The target is an NYN domain-containing protein from the Terrabacteria group.

Target sequence: MERLIVDGYNVIHAWPSLKKLLSTASLEAARDELIQRVSVLGMITGESVTVVFDAHHSTSRANSSEMVEGVQVTFTRKGHSADHAIERLAYDASKSRDIITVATSDRFQRDLVRGMGGAVISALELERRVIEAEQEMTRRVKKYQ

Starting minibinder sequence: SREELAERLYEKYSEELSGMSSEELLEEFKKPVERVLERPGLSDEEIRVAIQGILKKFKRYIKKAQ

Here is the predicted structure of the unmutated complex.
Amino acid sequence: MERLIVDGYNVIHAWPSLKKLLSTASLEAARDELIQRVSVLGMITGESVTVVFDAHHSTSRANSSEMVEGVQVTFTRKGHSADHAIERLAYDASKSRDIITVATSDRFQRDLVRGMGGAVISALELERRVIEAEQEMTRRVKKYQ
Amino acid sequence: SREELAERLYEKYSEELSGMSSEELLEEFKKPVERVLERPGLSDEEIRVAIQGILKKFKRYIKKAQ
Repeated sequence: MERLIVDGYNVIHAWPSLKKLLSTASLEAARDELIQRVSVLGMITGESVTVVFDAHHSTSRANSSEMVEGVQVTFTRKGHSADHAIERLAYDASKSRDIITVATSDRFQRDLVRGMGGAVISALELERRVIEAEQEMTRRVKKYQ
Repeated sequence: SREELAERLYEKYSEELSGMSSEELLEEFKKPVERVLERPGLSDEEIRVAIQGILKKFKRYIKKAQ
């Protein structure tokens, strides 16, 4: 199985459109837009997409995860960073022989993921892939309408 | 079974799209649905949510193209 794991807040702060949405609307709006956009990418590429967010005010003792529009959305438990959750997800995927890609611009996380045999793409490369997938979706719909 | 759930959801959503799209576009809808059904570890509710998300996106893009 091909898996894409997205460092949610790293991407939100890297994409100009999401950073603007964060400042002009809300964090929730920025998260929702990220989820919506990567869901299109997953549909086109066939990758299983997980987005990981730090739970800033969580009192939960366990990570929470839910399916939102075909994207698995994980919020970390209190005291745990997105880095730790992403490392765990990448480790579990490597044990299952899944092909993993982590989308983050964090250099530290890049080295850890590559050490586990995973691929890493930057947040801006993720944005480029999302745009291409959205254009592909438009092309398919126009071609076959 | 998962297979029975898949068949029911596919039939339901194909009917919803059939008035809005060509047969070729319905085949494009089938591809991501089949991928969801092949993913291990998803509950029936997670499968339903994922397929509903696929349908929502196809409807949105079809409306934009009209």

All structures and outcomes here are a structural model's predictions, and none has been checked by experiment.

Q: The first step is Leu25→Gln + Leu42→Phe + Ile62→Ala in the binder. Leu25 touches the target's Val141 and Tyr144, Leu42 its Met67, and Ile62 its Val141. Is this predicted to improve binding, or is it a liability?

A: It's a large liability, and the starting design remains the baseline. The model cannot place the variant reliably. Stripping hydrophobic cover from target Val141 is a plausible cause.

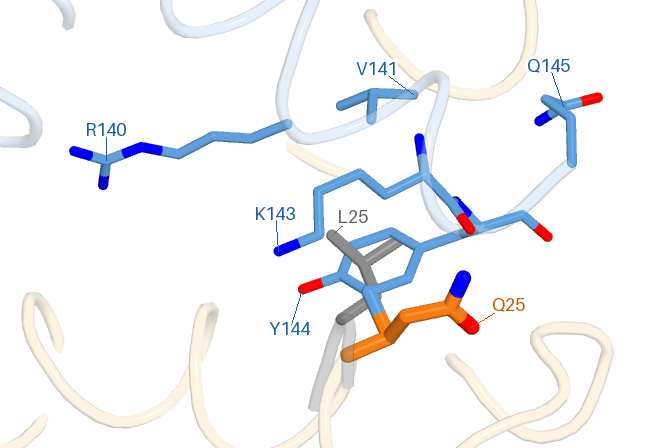
Binder Leu25→Gln near target Arg140, Val141 and Tyr144, with the old side chain gray, the new one orange and target residues blue. Only one of the repeated predictions is pictured each time, with dashes for its possible hydrogen bonds; some don't hold up in repeat predictions, and the text doesn't count them.

Q: Leu42 contacts target Met67, Ala50 grazes target Met67 and Gly70, and Tyr61 rests against target Met137. Might Leu42→Phe + Ala50→Leu + Tyr61→Glu be expected to bind more poorly?

A: Yes, much poorer binding is expected. The pose is uncertain, but a charge beside the target's nonpolar Met137 could be costly, as could crowding around its Met67.

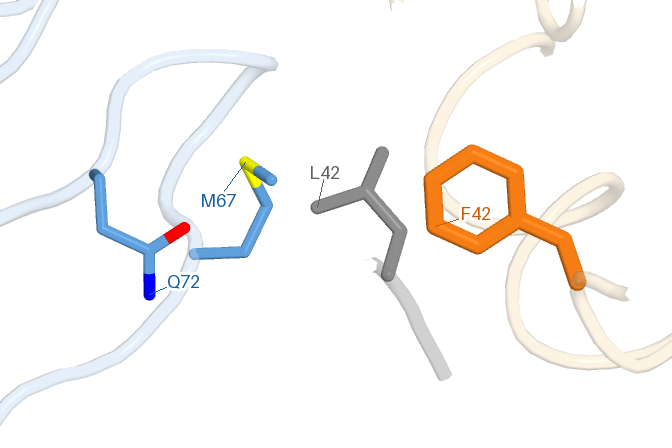
Leu42→Phe, overlaid on the baseline pose, near target Met67 and Gln72.

Q: Glu46 touches target Met67 and hydrogen-bonds to target Gln72, while Tyr61 meets target Met137. Does Glu46→Ile + Tyr61→His weaken or strengthen the modelled association?

A: It weakens it greatly, leaving no dependable pose. Isoleucine cannot make that hydrogen bond, and histidine offers a smaller, more polar ring. Either could matter.

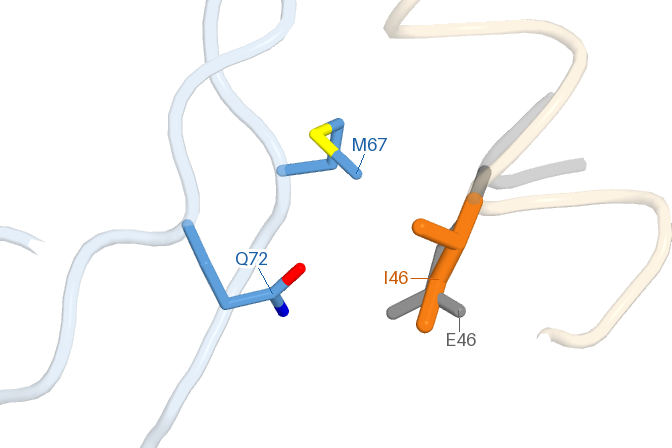
Glu46→Ile, overlaid on the baseline pose, near target Met67 and Gln72.

Q: Arg39, in a binder loop, hydrogen-bonds to target Ser48. Phe58 lies against target Met43 and Met137. Would Arg39→Trp + Phe58→Tyr disrupt predicted binding?

A: Yes, severely. Trp39 touches target Ser48 and Met67 but loses the hydrogen bond. Tyr58 keeps both methionine contacts, though its hydroxyl may suit those greasy neighbours badly.

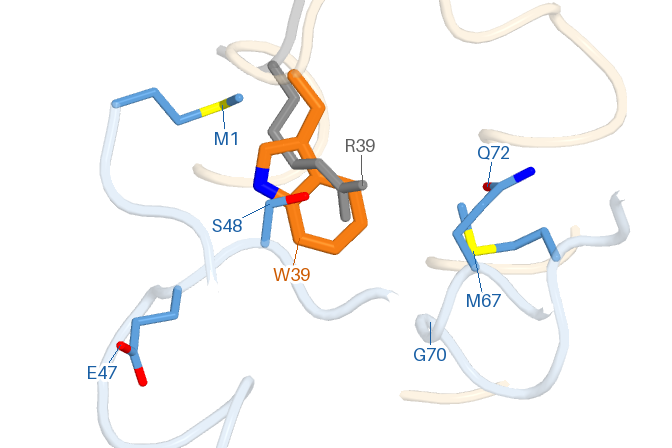
Arg39→Trp near target Ser48 and Met67.

Q: Arg35 hydrogen-bonds to the backbone of target Met43 and touches target Gly46, and Ile62 meets target Val141. Would Arg35→Thr + Ile62→Val make the binder better?

A: Probably not; it looks unchanged, so the baseline stays. Thr35 keeps only the Gly46 contact, and Val62 still reaches Val141. Binder Arg39 trades its hydrogen bond with target Ser48 for one with the target's Glu47 backbone, and binder Ala65's backbone bonds to target Gln145, perhaps offsetting the loss.

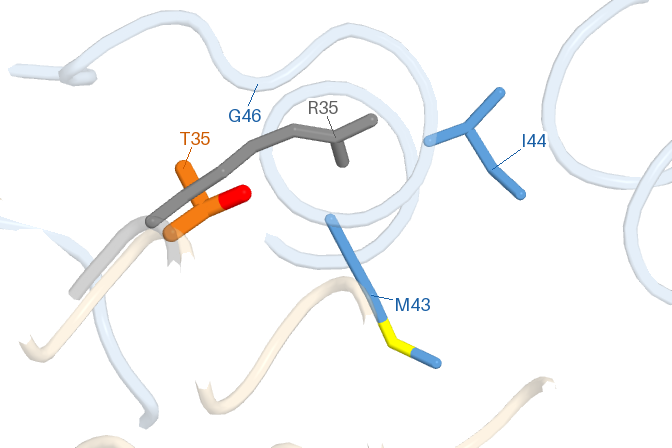
Arg35→Thr near target Met43, Ile44 and Gly46.

Q: Glu28 forms a salt bridge with target Arg140 and touches target Tyr144. Ile54 contacts target Met43, and Arg60 brushes target Gln36. Judge Glu28→Lys + Ile54→Leu + Arg60→Gln: does predicted binding drop?

A: Yes, it drops steeply, and the placement becomes unreliable. Charge reversal is the natural suspect, since lysine should repel the target's Arg140, but the other edits may contribute.

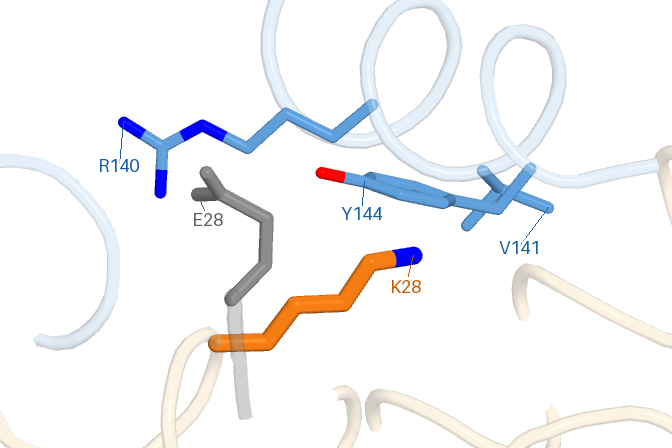
Glu28→Lys near target Arg140, Val141 and Tyr144.

Q: Val49 touches target Met67. Ala65 skims the target's Val141, Lys142 and Gln145, and Gln66 skims its Gln145. Is Val49→Glu + Ala65→Leu + Gln66→Asn predicted to help, or is it a liability?

A: It's a liability. Leu65 settles against target Thr138, Val141 and Lys142, Asn66 remains peripheral, and Glu49 still meets Met67. A charge against that methionine may outweigh the added packing.

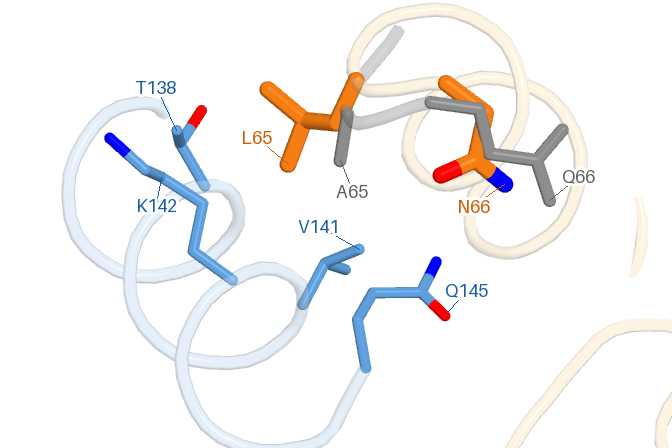
Ala65→Leu + Gln66→Asn near target Thr138, Val141, Lys142 and Gln145.

Q: Arg39 bonds to target Ser48, Gly53 sits just beside target Glu69, and Ile62 contacts target Val141. Might Arg39→Ile + Gly53→Glu + Ile62→Met be expected to bind more poorly?

A: Yes, far poorer binding is expected, with no trustworthy pose. Likely costs are the loss of arginine's hydrogen bond and repulsion between the new Glu53 and the target's Glu69.

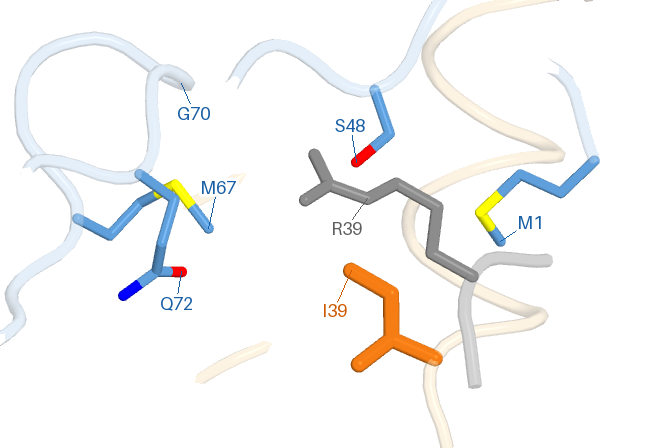
Arg39→Ile near target Ser48, Met67 and Gln72.

Q: Val49 and Tyr61 cover the target's Met67 and Met137, respectively. Does Val49→Thr + Tyr61→His weaken or strengthen the computed association?

A: It weakens it sharply, and the model finds no convincing arrangement. Both edits put more polar side chains against methionines, which probably prefer nonpolar partners.

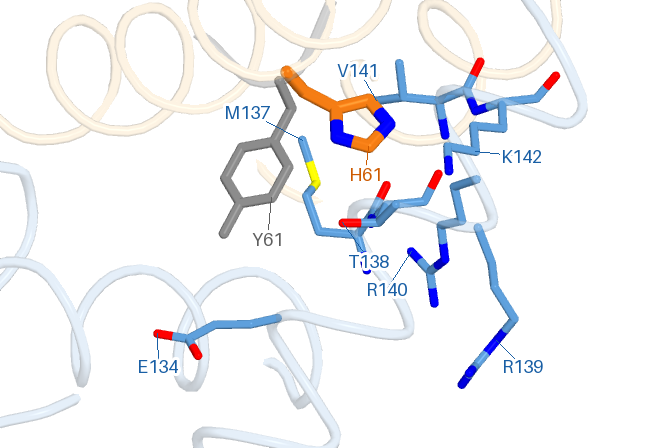
Tyr61→His, overlaid on the baseline pose, near target Glu134, Met137 and Thr138.

Q: Lys57 hydrogen-bonds to the target's Ser39, touches its Val40 and Met43, and forms a salt bridge with its Glu69. Ala65 lies at the edge of the site, near target Val141. Would Lys57→Asn + Ala65→Leu disrupt predicted binding?

A: No, it enhances binding, and both edits enter the baseline. Asn57 keeps the Ser39 bond and Met43 contact but gives up the rest. Leu65 meets target Thr138, Val141 and Lys142, while binder Leu42 leaves target Met67. Compact, neutral asparagine may be easier to bury than lysine, though leucine's packing could also help.

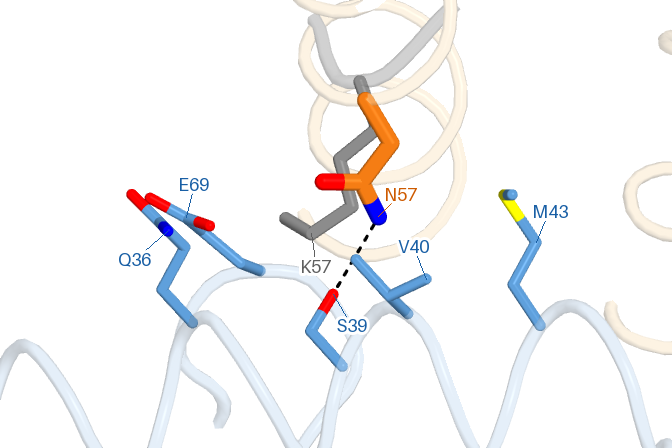
Lys57→Asn near target Ser39, Val40, Met43 and Glu69.

Q: Arg48 has no lasting target contact, Gly53 grazes target Glu69, and Leu65 rests against target Thr138, Val141 and Lys142. Would Arg48→Glu + Gly53→Ala + Leu65→Ala make the binder better?

A: Probably, yes, and this becomes the baseline. Glu48 stays clear of the target, Ala53 fits against Glu69, and Ala65 makes only glancing contact. Binder Ser21 gains target Gln145 and binder Tyr61 gains target Glu134, while binder Val49 loses target Val68. Alanine at 53 may fill a small gap and steady the helix. Leucine at 65 appears dispensable.

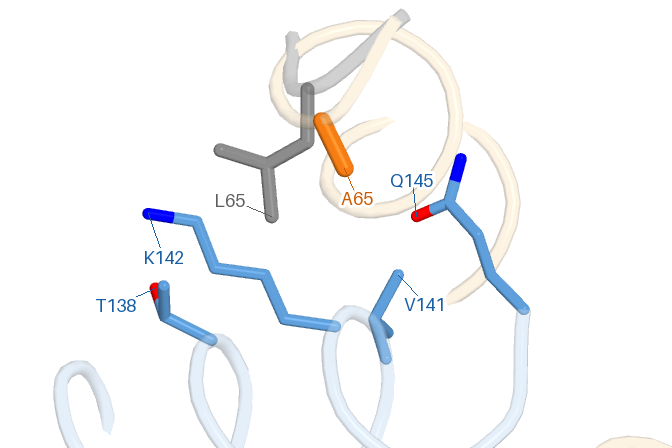
Leu65→Ala near target Thr138, Val141, Lys142 and Gln145.

Q: Ala53 touches target Glu69, and Lys56 forms a salt bridge with it. Tyr61 spans target Glu134, Met137 and Thr138. Judge Ala53→His + Lys56→Asn + Tyr61→Met: does predicted binding drop?

A: Yes, it drops a long way, and the pose is doubtful. Crowding at 53, the missing charge at 56 and the missing ring at 61 are all candidates.

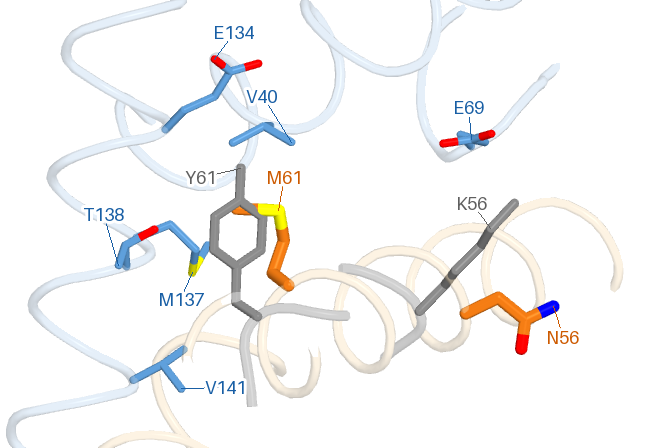
Tyr61→Met + Lys56→Asn near target Glu69, Glu134, Met137 and Thr138.

Q: Glu15, Leu37 and Leu55 lie in the binder's first, second and third helices, and none touches the target consistently. Is Glu15→Lys + Leu37→Ala + Leu55→Tyr predicted to improve binding, or is it a liability?

A: It improves binding, and all three edits join the baseline. The new residues also stay off the target, while binder Ser21 and Lys56 lose packing against target Gln145 and Glu69, respectively. The contacts don't explain the gain; the binder's own fold may be responsible.

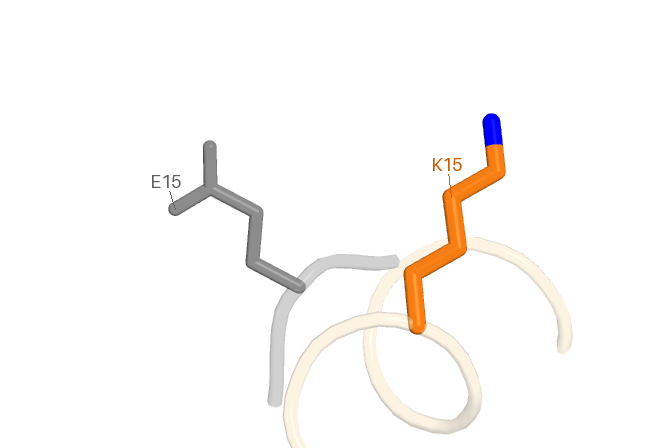
Glu15→Lys, with no target residue near enough to show.

Q: Ser43 makes no steady target contact, Ala50 brushes target Met67 and Gly70, and Tyr61 meets target Glu134 and Met137. Might Ser43→Thr + Ala50→Ser + Tyr61→Phe be expected to bind more poorly?

A: No; binding should be similar, and the baseline stands. Thr43 and Ser50 behave like their predecessors. Phe61 keeps tyrosine's contacts and adds target Val40, suggesting that the ring matters more than the hydroxyl.

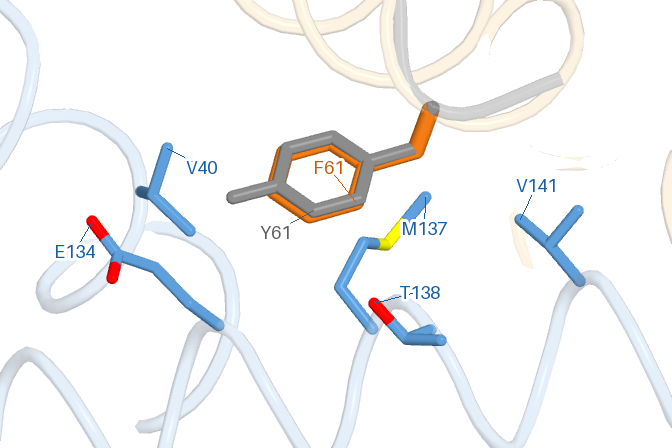
Tyr61→Phe near target Val40, Glu134 and Met137.

Q: Glu46, Ala53 and Ile62 touch the target's Met67, Glu69 and Val141, respectively. Does Glu46→Ala + Ala53→Met + Ile62→Val weaken or strengthen the modelled association?

A: It weakens it greatly. Ala46 loses the target, Met53 reaches target Ser39, Glu69 and Gly70, and Val62 keeps its contact. Valine at 62 was tolerated earlier, so suspicion falls on lost packing at 46 or excess bulk at 53.

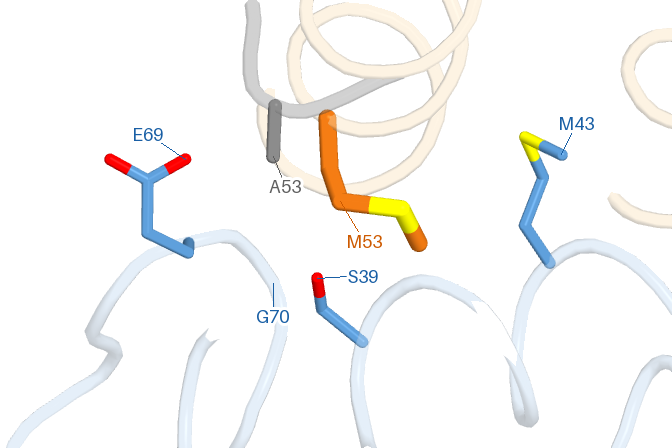
Ala53→Met near target Ser39, Met43, Glu69 and Gly70.

Q: Arg2 lies away from the target, Val49 contacts target Met67, and Asn57 bonds to target Ser39 and touches target Met43. Would Arg2→Lys + Val49→Ser + Asn57→Gln disrupt predicted binding?

A: Yes, binding is disrupted. Lys2 stays away, and Ser49 only grazes Met67. Gln57 keeps Met43 and adds target Val40, but its hydrogen bond moves to target Gln36, which binder Arg60 stops touching. Thinner packing or the redirected bond could explain the decline.

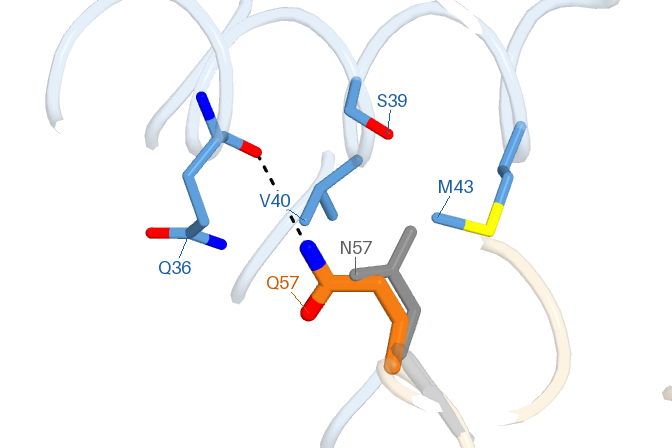
Asn57→Gln near target Gln36, Ser39, Val40 and Met43.

Q: Leu25 sits against target Val141 and Tyr144, and Asn57 engages target Ser39 and Met43. Would Leu25→Phe + Asn57→Ser make the binder better?

A: Probably not; it looks much worse. Phe25 keeps its partners, but Ser57 loses the Ser39 bond. Binder Pro32 and Phe58 part from target Met43, and binder Arg60 from target Gln36. Serine may be too short, or the bulkier ring may shift the binder.

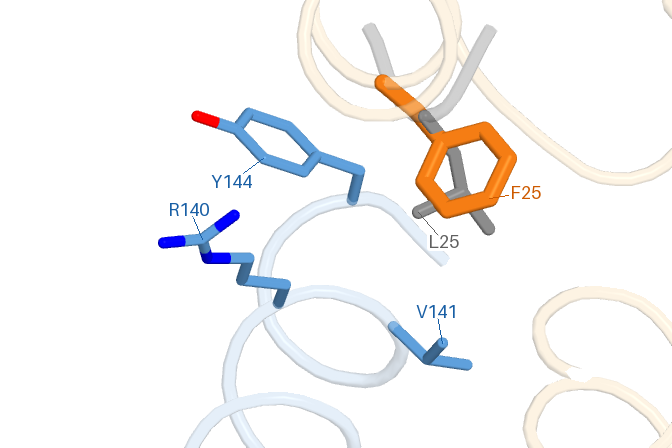
Leu25→Phe near target Arg140, Val141 and Tyr144.

Q: Glu24 touches target Tyr144, and Tyr61 touches target Glu134 and Met137. Judge Glu24→Gln + Tyr61→Phe: does predicted binding drop?

A: No, it holds steady, and the baseline is retained. Gln24 keeps its contact, and Phe61 again adds target Val40. Neither the charge at 24 nor the hydroxyl at 61 seems essential.

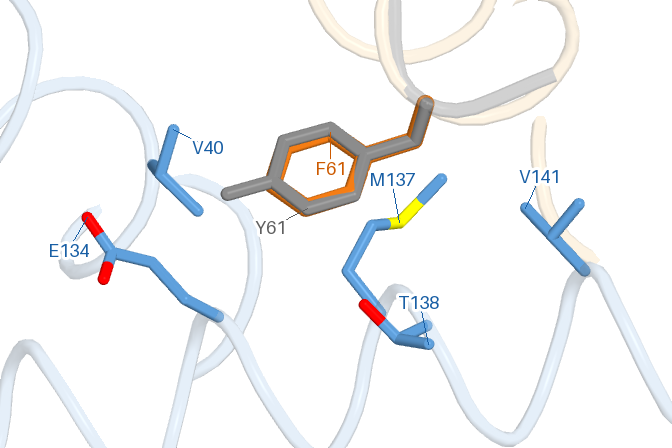
Tyr61→Phe beside target Val40, Glu134, Met137 and Thr138.

The best design carries Glu15→Lys + Leu37→Ala + Arg48→Glu + Gly53→Ala + Leu55→Tyr + Lys57→Asn. It is predicted to be far better than the start, with a confidently modelled interface.

Final sequence: SREELAERLYEKYSKELSGMSSEELLEEFKKPVERVAERPGLSDEEIEVAIQAIYKNFKRYIKKAQ

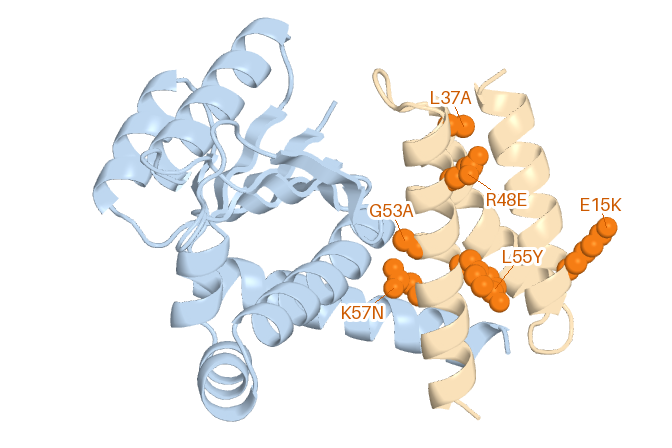
The final complex, with the target pale blue, the binder pale orange and side chains that differ from the start as orange spheres.

Because the edits came in groups, the lessons for single positions are inferences. The predictions favor nonpolar cover for the target's exposed hydrophobic residues: binder Pro32, Ile54 and Phe58 around Met43, Phe58 and a tyrosine or phenylalanine at 61 against Met137, Leu25 and an isoleucine or valine at 62 against Val141, and Val49 with the stem of Glu46 against Met67.

Around that core, they favor binder Asn57 bonding to target Ser39, Arg39 near target Ser48, Arg60 beside target Gln36, and Glu28 paired with target Arg140, with a small alanine at 53. They argue against bulk or negative charge at binder position 53, polar replacements at 49, lysine at 28, and trading away the six-membered aromatic ring at 61.